# Editing a minibinder against ribosomal RNA small subunit methyltransferase G

The target is ribosomal RNA small subunit methyltransferase G from Parvibacter caecicola.

Target sequence: MLELDKSDQLIDAYLAYILEANQRINLTRITDLDTAKILHVEDSLVPLQDIISAPEGLYGDMGTGGGFPGVPIAVKSGRKAVLIDSVKKKVNVVQEGVDSLGLSNQIDTYGGRIEELAKERKGAFAVLTARAVTQLVSLIELASPLLKIGGQLICYKAQTEQSEIDLALKVCPKVGMKLIKDYSTVLSDGNTLRRIFVFEKVSPAQLKLPRKIGAAQHNPLS

Starting binder: MIEEFLKLLKIIAEIWDELTPAEKRIVNYFLKKLGKASEEEFEKYLQLFDFILERFLERIKERRKQ

Modelled complex:
């Protein structure tokens, strides 16, 4: 259908914009369009049904980088989105691409730390994504104060040690989160493993969140 | 293919002064890719370039109405 074709074309156009920007700043090691469509676009869309099924409301992409998974998910889901990264140079590139493609009414950017955003926008998000940011235990702590009750965090991982999963599960009650999905797939290149963890915010956190900037990553809860 | 490419060049010339710096960079990117492309790659890049220019034209038309 023409509308589905336009969403795919918008995402491919955004990808081309990022590949151009990558020549000037190092956003990704991937320079080939066909490879980038798999490793950035297809990969981004693996949990699309989980995002569509999540509660209504604002979408956020934690550590969006070049705008992945943020832009493909926002375009395909139709959600209003905030793409979050602490590296302002990356945020500026993402914003330029969004503006150039006429997506500014739907997609905003935030150039700052997740902890700072959480103080400004406590409980504002219905769904969050995080790809290539940090370990699961840190992600659930960072996401918790941003999520409304019933909201969901979707984590993109590759090969993930059971000890990492176990630590996150131990910490979940402290931050008011619960693991509700854990599944894997291999991308169309036949070689790239994508594992998806979905956490739900089921209650208020048992401690004051966010903690000091950097604590979630450098001194995770246990 | 060449006829479609020449049409896009005409469009670019007509709207160049209304493109943002970011849009001009992406136009130049595609012109370089098309200049180096194999026959198969040429069609891929040309189709995407046409779509991108349509988006630029839509933005410019919307701005002109305001």
């Amino acid at each position: 259908m023409l509308e589905l074709d336009k969403s795919d074309q918008l995402i491919d156009a955004y990808l081309a914009y990022i590949l151009e920007a990558n020549q000037r700043i190092n956003l990704t090691r991937i320079t080939d369009l066909d490879t980038a469509k798999i490793l950035h676009v297809e990969d981004s869309l693996v949990p699309l049904q989980d995002i569509i099924s999540a509660p209504e409301g604002l979408y956020g992409d934690m550590g969006t980088g070049g705008g992945f998974p943020g832009v493909p998910i926002a375009v395909k889901s139709g959600r209003k989105a905030v793409l979050i990264d602490s590296v302002k140079k990356k945020v500026n590139v993402v914003q330029e691409g969004v503006d150039s493609l006429g997506l500014s009414n739907q997609i905003d950017t935030y150039g700052g730390r997740i902890e700072e955003l959480a103080k400004e926008r406590k409980g504002a998000f219905a769904v969050l994504t995080a790809r290539a940011v940090t370990q699961l235990v840190s992600l659930i702590e960072l996401a918790s104060p941003l999520l409304k009750i019933g909201g969901q965090l979707i984590c993109y991982k590759a090969q993930t040690e059971q000890s990492e999963i176990d630590l996150a599960l131990k910490v979940c009650p402290k931050v008011g989160m619960k693991l509700i999905k854990d599944y894997s797939t291999v991308l169309s290149d036949g070689n790239t493993l994508r594992r998806i963890f979905v956490f739900e915010k089921v209650s208020p956190a048992q401690l004051k969140l966010p903690r000091k900037i950097g604590a979630a990553q450098h001194n995770p809860l246990s | 293919m060449i006829e479609e490419f020449l049409k896009l060049l005409k469009i670019i010339a007509e709207i160049w002064d209304e493109l943002t710096p970011a849009e001009k960079r992406i136009v130049n990117y595609f012109l370089k890719k098309l200049g180096k492309a194999s026959e198969e790659e040429f069609e891929k890049y040309l189709q995407l370039f046409d779509f991108i220019l349509e988006r630029f034209l839509e933005r410019i038309k919307e701005r002109r109405k305001q």

All structures and binding outcomes here are computed predictions, not measurements.

## 1. A22S

Problem: Ala22, in the binder's second helix, touches target Glu96. What does A22S do?

Solution: Predicted binding is about the same, so Ala22 stays. Ser22 touches target Tyr17 instead. Binder Glu23 gains a hydrogen bond to target Ser100 while binder Arg55 loses contacts, and these changes may cancel out.

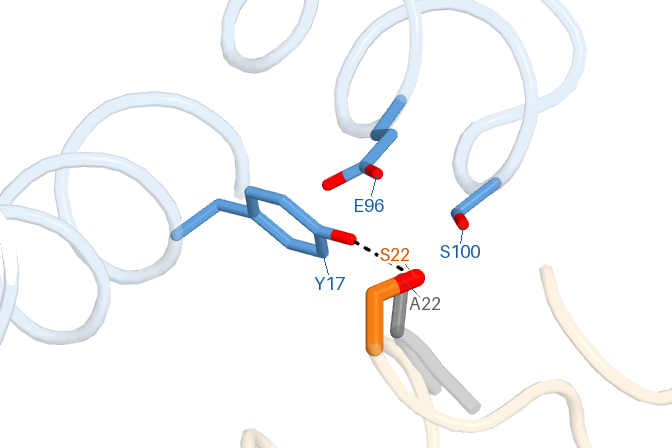
A22S near target Tyr17, Glu96 and Ser100, with the old side chain gray, the new one orange and target residues blue. Throughout, dashed lines are the polar contacts of just the one model drawn; only those that persist from model to model count as bonds in the text.

## 2. R55V

Problem: Arg55, in the binder's third helix, touches target Leu10 and hydrogen-bonds to the backbone of Leu101. How does R55V fare?

Solution: This mutant is predicted to strengthen binding greatly and becomes the working design. Val55 rests against target Leu101, and binder Arg59 now reaches target Gly102. A compact hydrophobic residue probably suits these leucines better than a long, charged one.

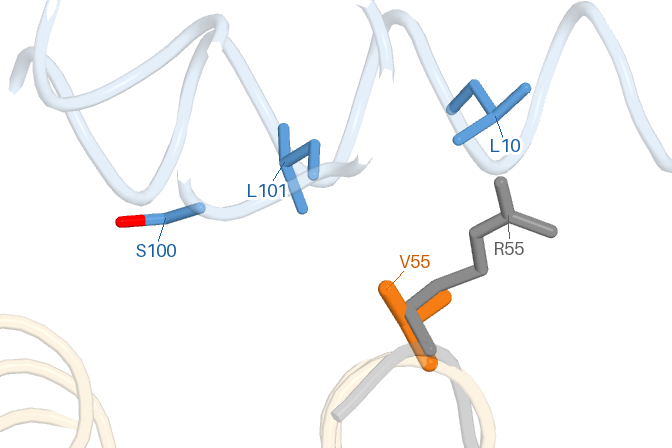
R55V with target Leu10, Ser100 and Leu101.

## 3. F51I

Problem: Phe51, in the binder's third helix, lies against target Gln9, Leu10 and Ala13. What follows from F51I?

Solution: The edit is expected to hurt and is dropped. Ile51 keeps only Gln9, binder Leu48 changes partners, and binder Val55 loses target Leu101. In this setting, the new contacts apparently do not repay the lost ones.

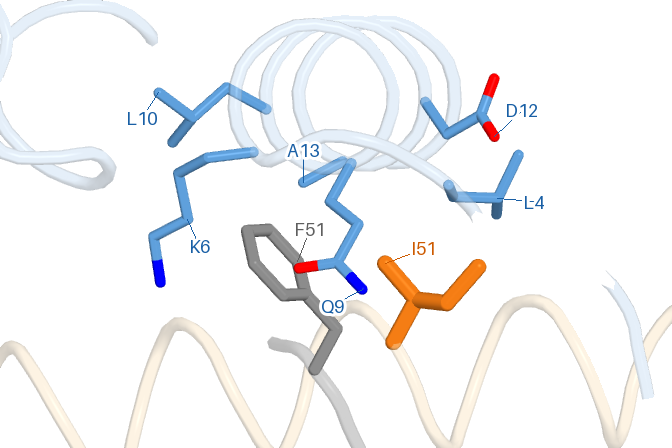
F51I with target Gln9, Leu10 and Ala13.

## 4. R25A

Problem: Arg25, in the binder's second helix, forms a salt bridge with target Glu96 and touches Glu20 and the like-charged Arg24. What happens with R25A?

Solution: Predicted binding weakens sharply, so Arg25 stays. The binder takes a different pose, with Ala25 touching only target Glu20. The salt bridge likely helps position the helix, outweighing any repulsion from target Arg24.

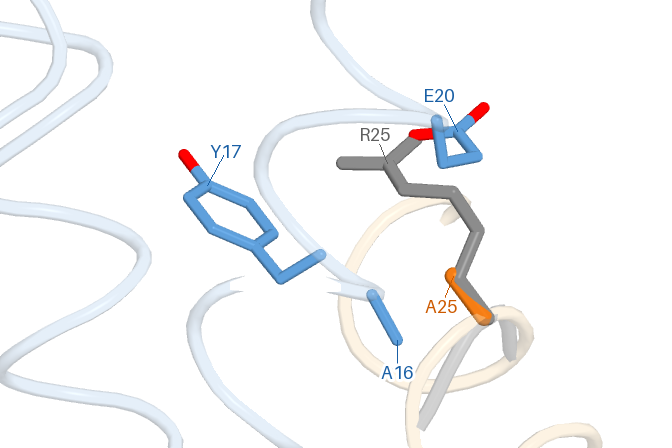
R25A with target Ala16, Tyr17 and Glu20, the old binder laid onto the new pose.

## 5. F51Y

Problem: Binder Phe51 still meets target Gln9, Leu10 and Ala13. What comes of adding a hydroxyl with F51Y?

Solution: The mutant is expected to hurt badly and is set aside. Tyr51 touches the same residues, so the contacts do not explain the drop. One possibility is that the hydroxyl is partly buried without a partner.

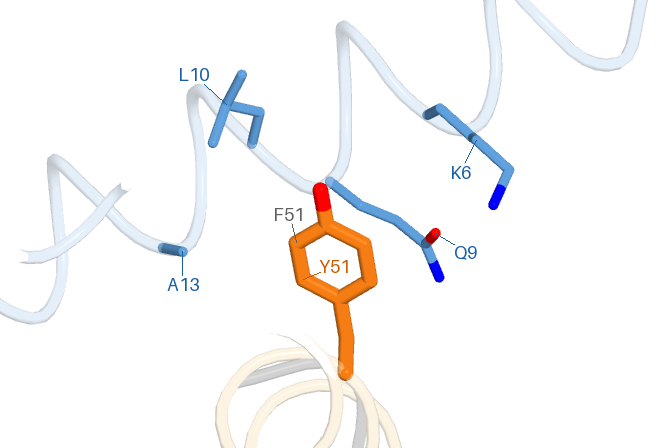
F51Y with target Gln9, Leu10 and Ala13.

## 6. I26L

Problem: Ile26, in the binder's second helix, touches target Tyr17 and Glu20. Does the isomer swap I26L matter?

Solution: It is predicted to strengthen binding and joins R55V in the working design. Leu26 keeps target Tyr17 and trades Glu20 for Ala16. Leucine branches farther from the backbone, which may fit this nonpolar patch better, and it generally favors helices.

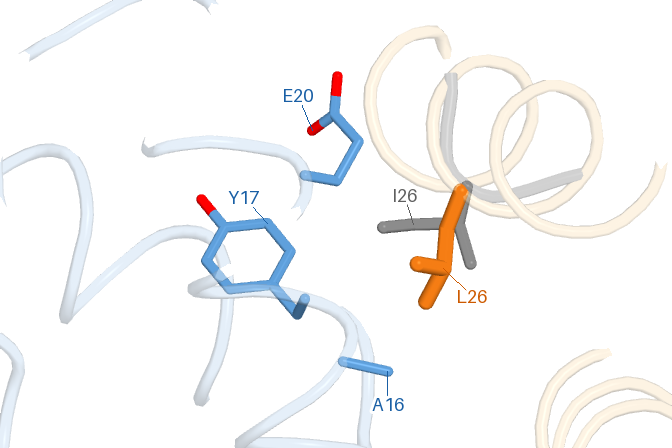
I26L with target Ala16, Tyr17 and Glu20.

## 7. L48K

Problem: Leu48, in the binder's third helix, sits against target Asp12 and Ala13. What is the effect of L48K?

Solution: Lysine is predicted to weaken binding, and Leu48 remains. Lys48 forms a salt bridge with target Asp12 but also lies near the positive target Lys37. That repulsion and the lost hydrophobic contact probably outweigh the new pairing.

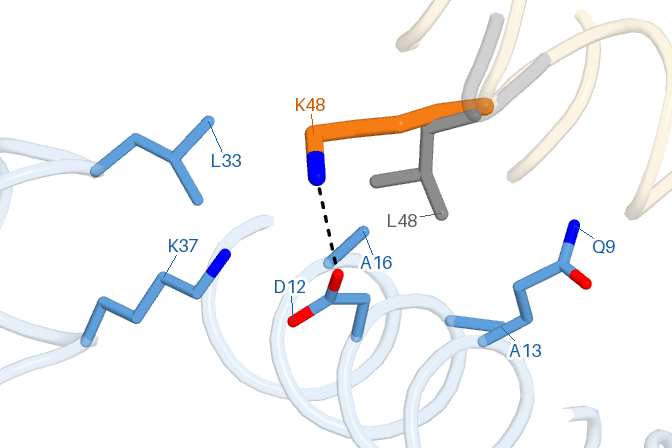
L48K with target Asp12, Ala13 and Lys37.

## 8. L26A

Problem: Binder Leu26 covers target Ala16 and Tyr17. How does the interface respond to L26A?

Solution: This edit is expected to hurt severely and is discarded. The binder can no longer be placed reliably on the target. A methyl group is probably too small for the space that leucine or isoleucine fills.

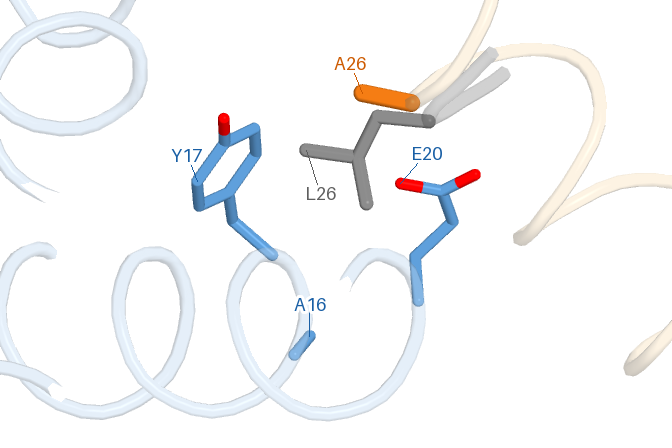
L26A with target Ala16, Tyr17 and Glu20.

## 9. Y29W

Problem: Tyr29, in the binder's second helix, lies along target Leu19, Glu20 and Gln23. What does Y29W bring?

Solution: Little change in binding is predicted, and Tyr29 is kept. Trp29 touches target Ala16, Leu19 and Glu20 and hydrogen-bonds to Gln23. The larger ring seems to fit this pose without adding an advantage.

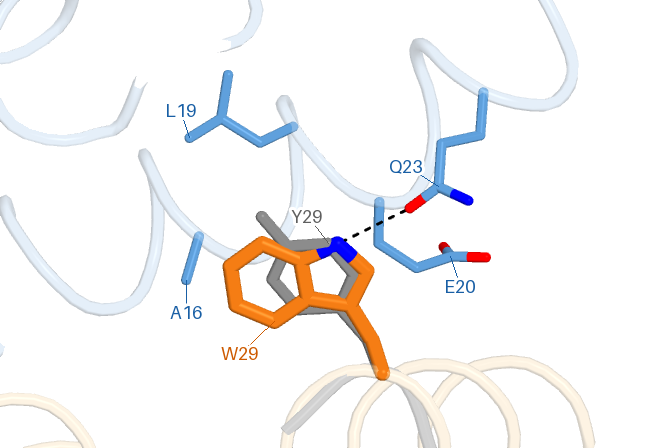
Y29W with target Ala16, Leu19, Glu20 and Gln23.

## 10. F51I

Problem: With Leu26 in the binder, Phe51 touches target Lys6, Gln9, Leu10 and Ala13. How does F51I fare here?

Solution: This time it is expected to help, and the working design becomes I26L/F51I/R55V. The pose shifts, and Ile51 meets target Leu4 and Gln9. Binder Leu26, Lys44 and Leu48 gain contacts with target Glu20, Asp34 and Leu33, respectively, while some other contacts are lost. Only I26L separates this mutant from the earlier F51I, so Leu26 may let the binder settle into a position that suits isoleucine.

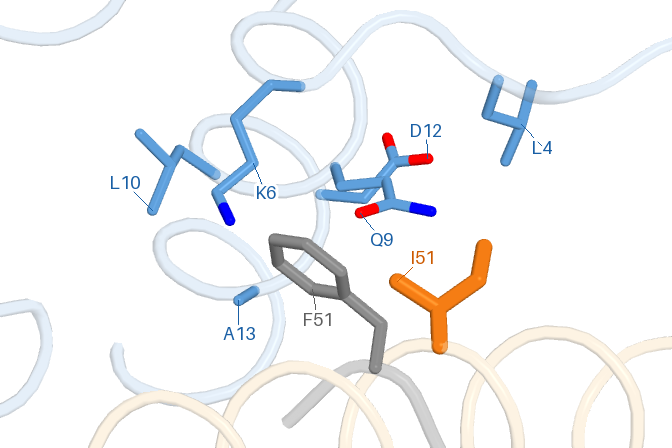
F51I with target Leu4, Lys6, Gln9, Leu10 and Ala13.

## 11. E23Q

Problem: Glu23, in the binder's second helix, only grazes target Tyr17 and Ser100. What does removing its charge with E23Q do?

Solution: A large loss of binding is predicted, so Glu23 stays. Gln23 hydrogen-bonds to the backbone of target Ser100, but binder Arg25 loses target Glu20, binder Tyr45 loses target Leu33, and other contacts rearrange. The charge may help maintain the fit, though the contacts do not show how.

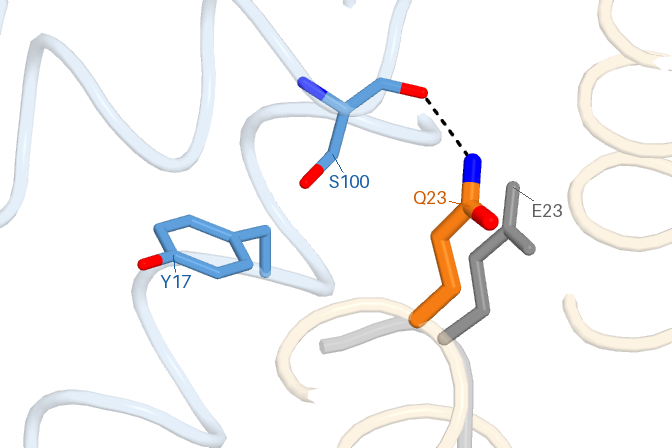
E23Q with target Tyr17 and Ser100.

## 12. Y29W

Problem: Binder Tyr29 still touches target Leu19, Glu20 and Gln23. What does Y29W do with Ile51 present?

Solution: Here it is predicted to weaken binding greatly and is not kept. Trp29 touches target Leu19 and Glu20 but makes no hydrogen bond to Gln23. Binder Ile51 and Val55 lose target Leu4 and Ala13, respectively. The shifted pose may be less able to accommodate the larger ring.

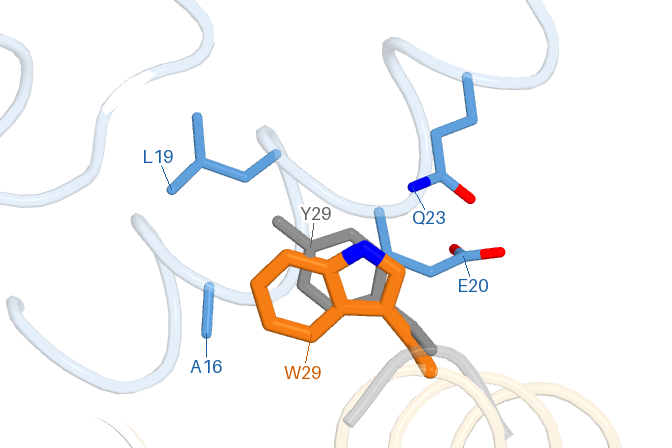
Y29W with target Leu19, Glu20 and Gln23.

## 13. R59V

Problem: Arg59, in the binder's third helix, hydrogen-bonds to the backbone of target Ser100 and touches Leu101 and Gly102. What results from R59V?

Solution: Valine is expected to hurt considerably, and Arg59 is retained. Val59 touches only target Leu101, and contacts elsewhere rearrange. A target helix ends here, and its exposed backbone carbonyls probably favor a long, positive hydrogen-bond donor.

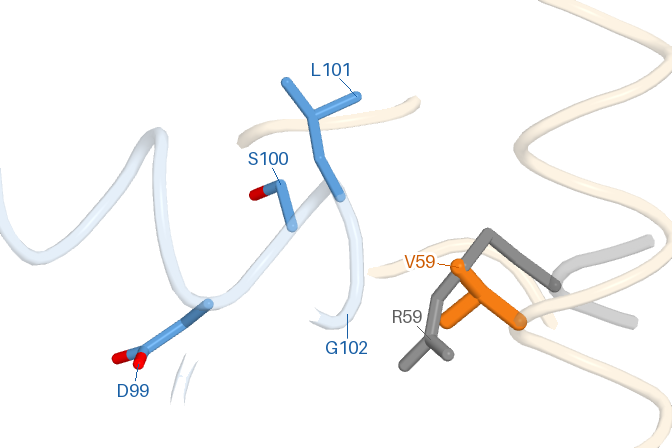
R59V with target Ser100, Leu101 and Gly102.

## 14. F30I

Problem: Phe30, in the binder's second helix, rests on target Ala16. What about F30I?

Solution: Predicted binding weakens, so Phe30 stays. Ile30 has no lasting contact with the target. Binder Arg25 and Leu26 lose target Glu20, and binder Ile52 loses target Ala16. Isoleucine probably lacks the reach of the ring.

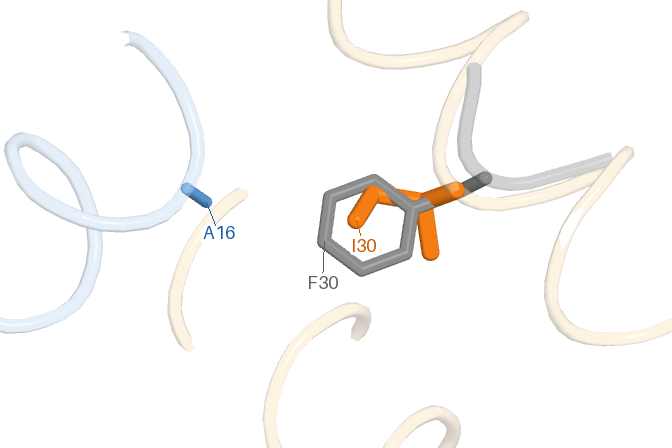
F30I with target Ala16.

## 15. K24Q

Problem: Lys24, in the binder's second helix, makes no consistent contact with the target. Does K24Q make a difference?

Solution: Binding is expected to stay much the same, and Lys24 is kept. Gln24 is also clear of the target, which likely explains the tolerance, although binder Val55 loses target Ala13.

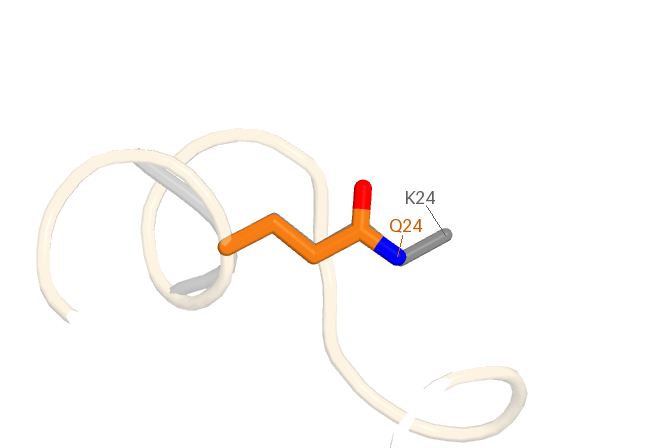
K24Q, with no target residue close enough to be drawn.

## 16. K44W

Problem: Lys44, in the binder's third helix, lies against target Asp34 and forms a salt bridge with it. What does K44W do?

Solution: The mutant is predicted to weaken binding drastically and is dropped. No dependable placement on the target emerges. Tryptophan removes the charge pairing and adds bulk, and either could be responsible.

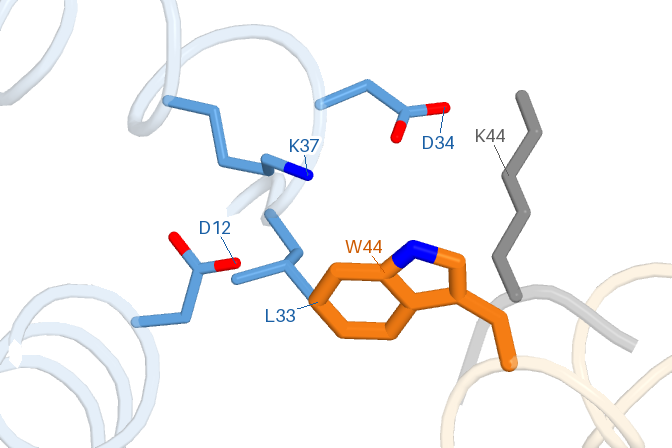
K44W with target Asp12, Leu33, Asp34 and Lys37.

## What this target wants from a binder

The best design is I26L/F51I/R55V. It is predicted to bind far better than the starting binder, and its interface is modelled with confidence.

Final binder: MIEEFLKLLKIIAEIWDELTPAEKRLVNYFLKKLGKASEEEFEKYLQLFDIILEVFLERIKERRKQ

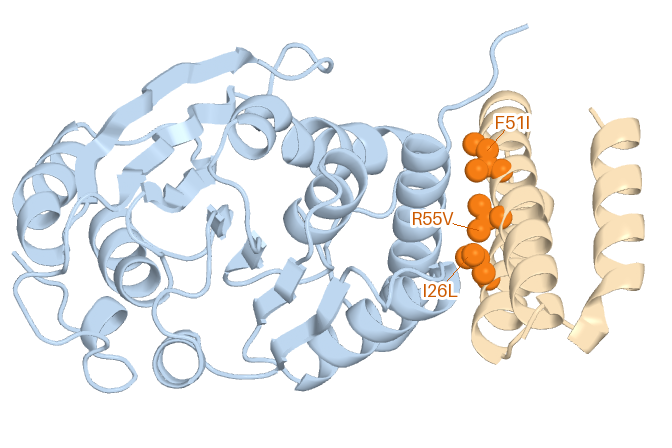
The final complex, with the target pale blue, the binder pale orange and the side chains that differ from the start as orange spheres.

The predictions favor a hydrophobic center built from the binder's second and third helices. Leu26 covers target Ala16 and Tyr17, Phe30 reaches target Ala16, and Tyr29 lies along target Leu19, Glu20 and Gln23. Leu48 meets target Asp12 and Leu33, and the compact Val55 meets target Ala13. Ile51 touches target Leu4 and Gln9, but is favored over phenylalanine only once Leu26 is present. Binder Tyr45 and Ile52 also make contact, though neither was varied.

Around that center, the predictions favor long, positive binder side chains: Arg25 for target Glu96, Lys44 for target Asp34, and Arg59 for the backbone of target Ser100. They also favor keeping binder Glu23, despite its slight contact.

On the binder, they argue against replacing those charged residues, shrinking position 26 or 30, and placing a positive charge at 48 or 55. Tyrosine at 51 is also disfavored, as is tryptophan at 29 alongside Ile51. An added hydrogen bond or salt bridge does not by itself improve predicted binding, and an edit's value can change with the rest of the binder.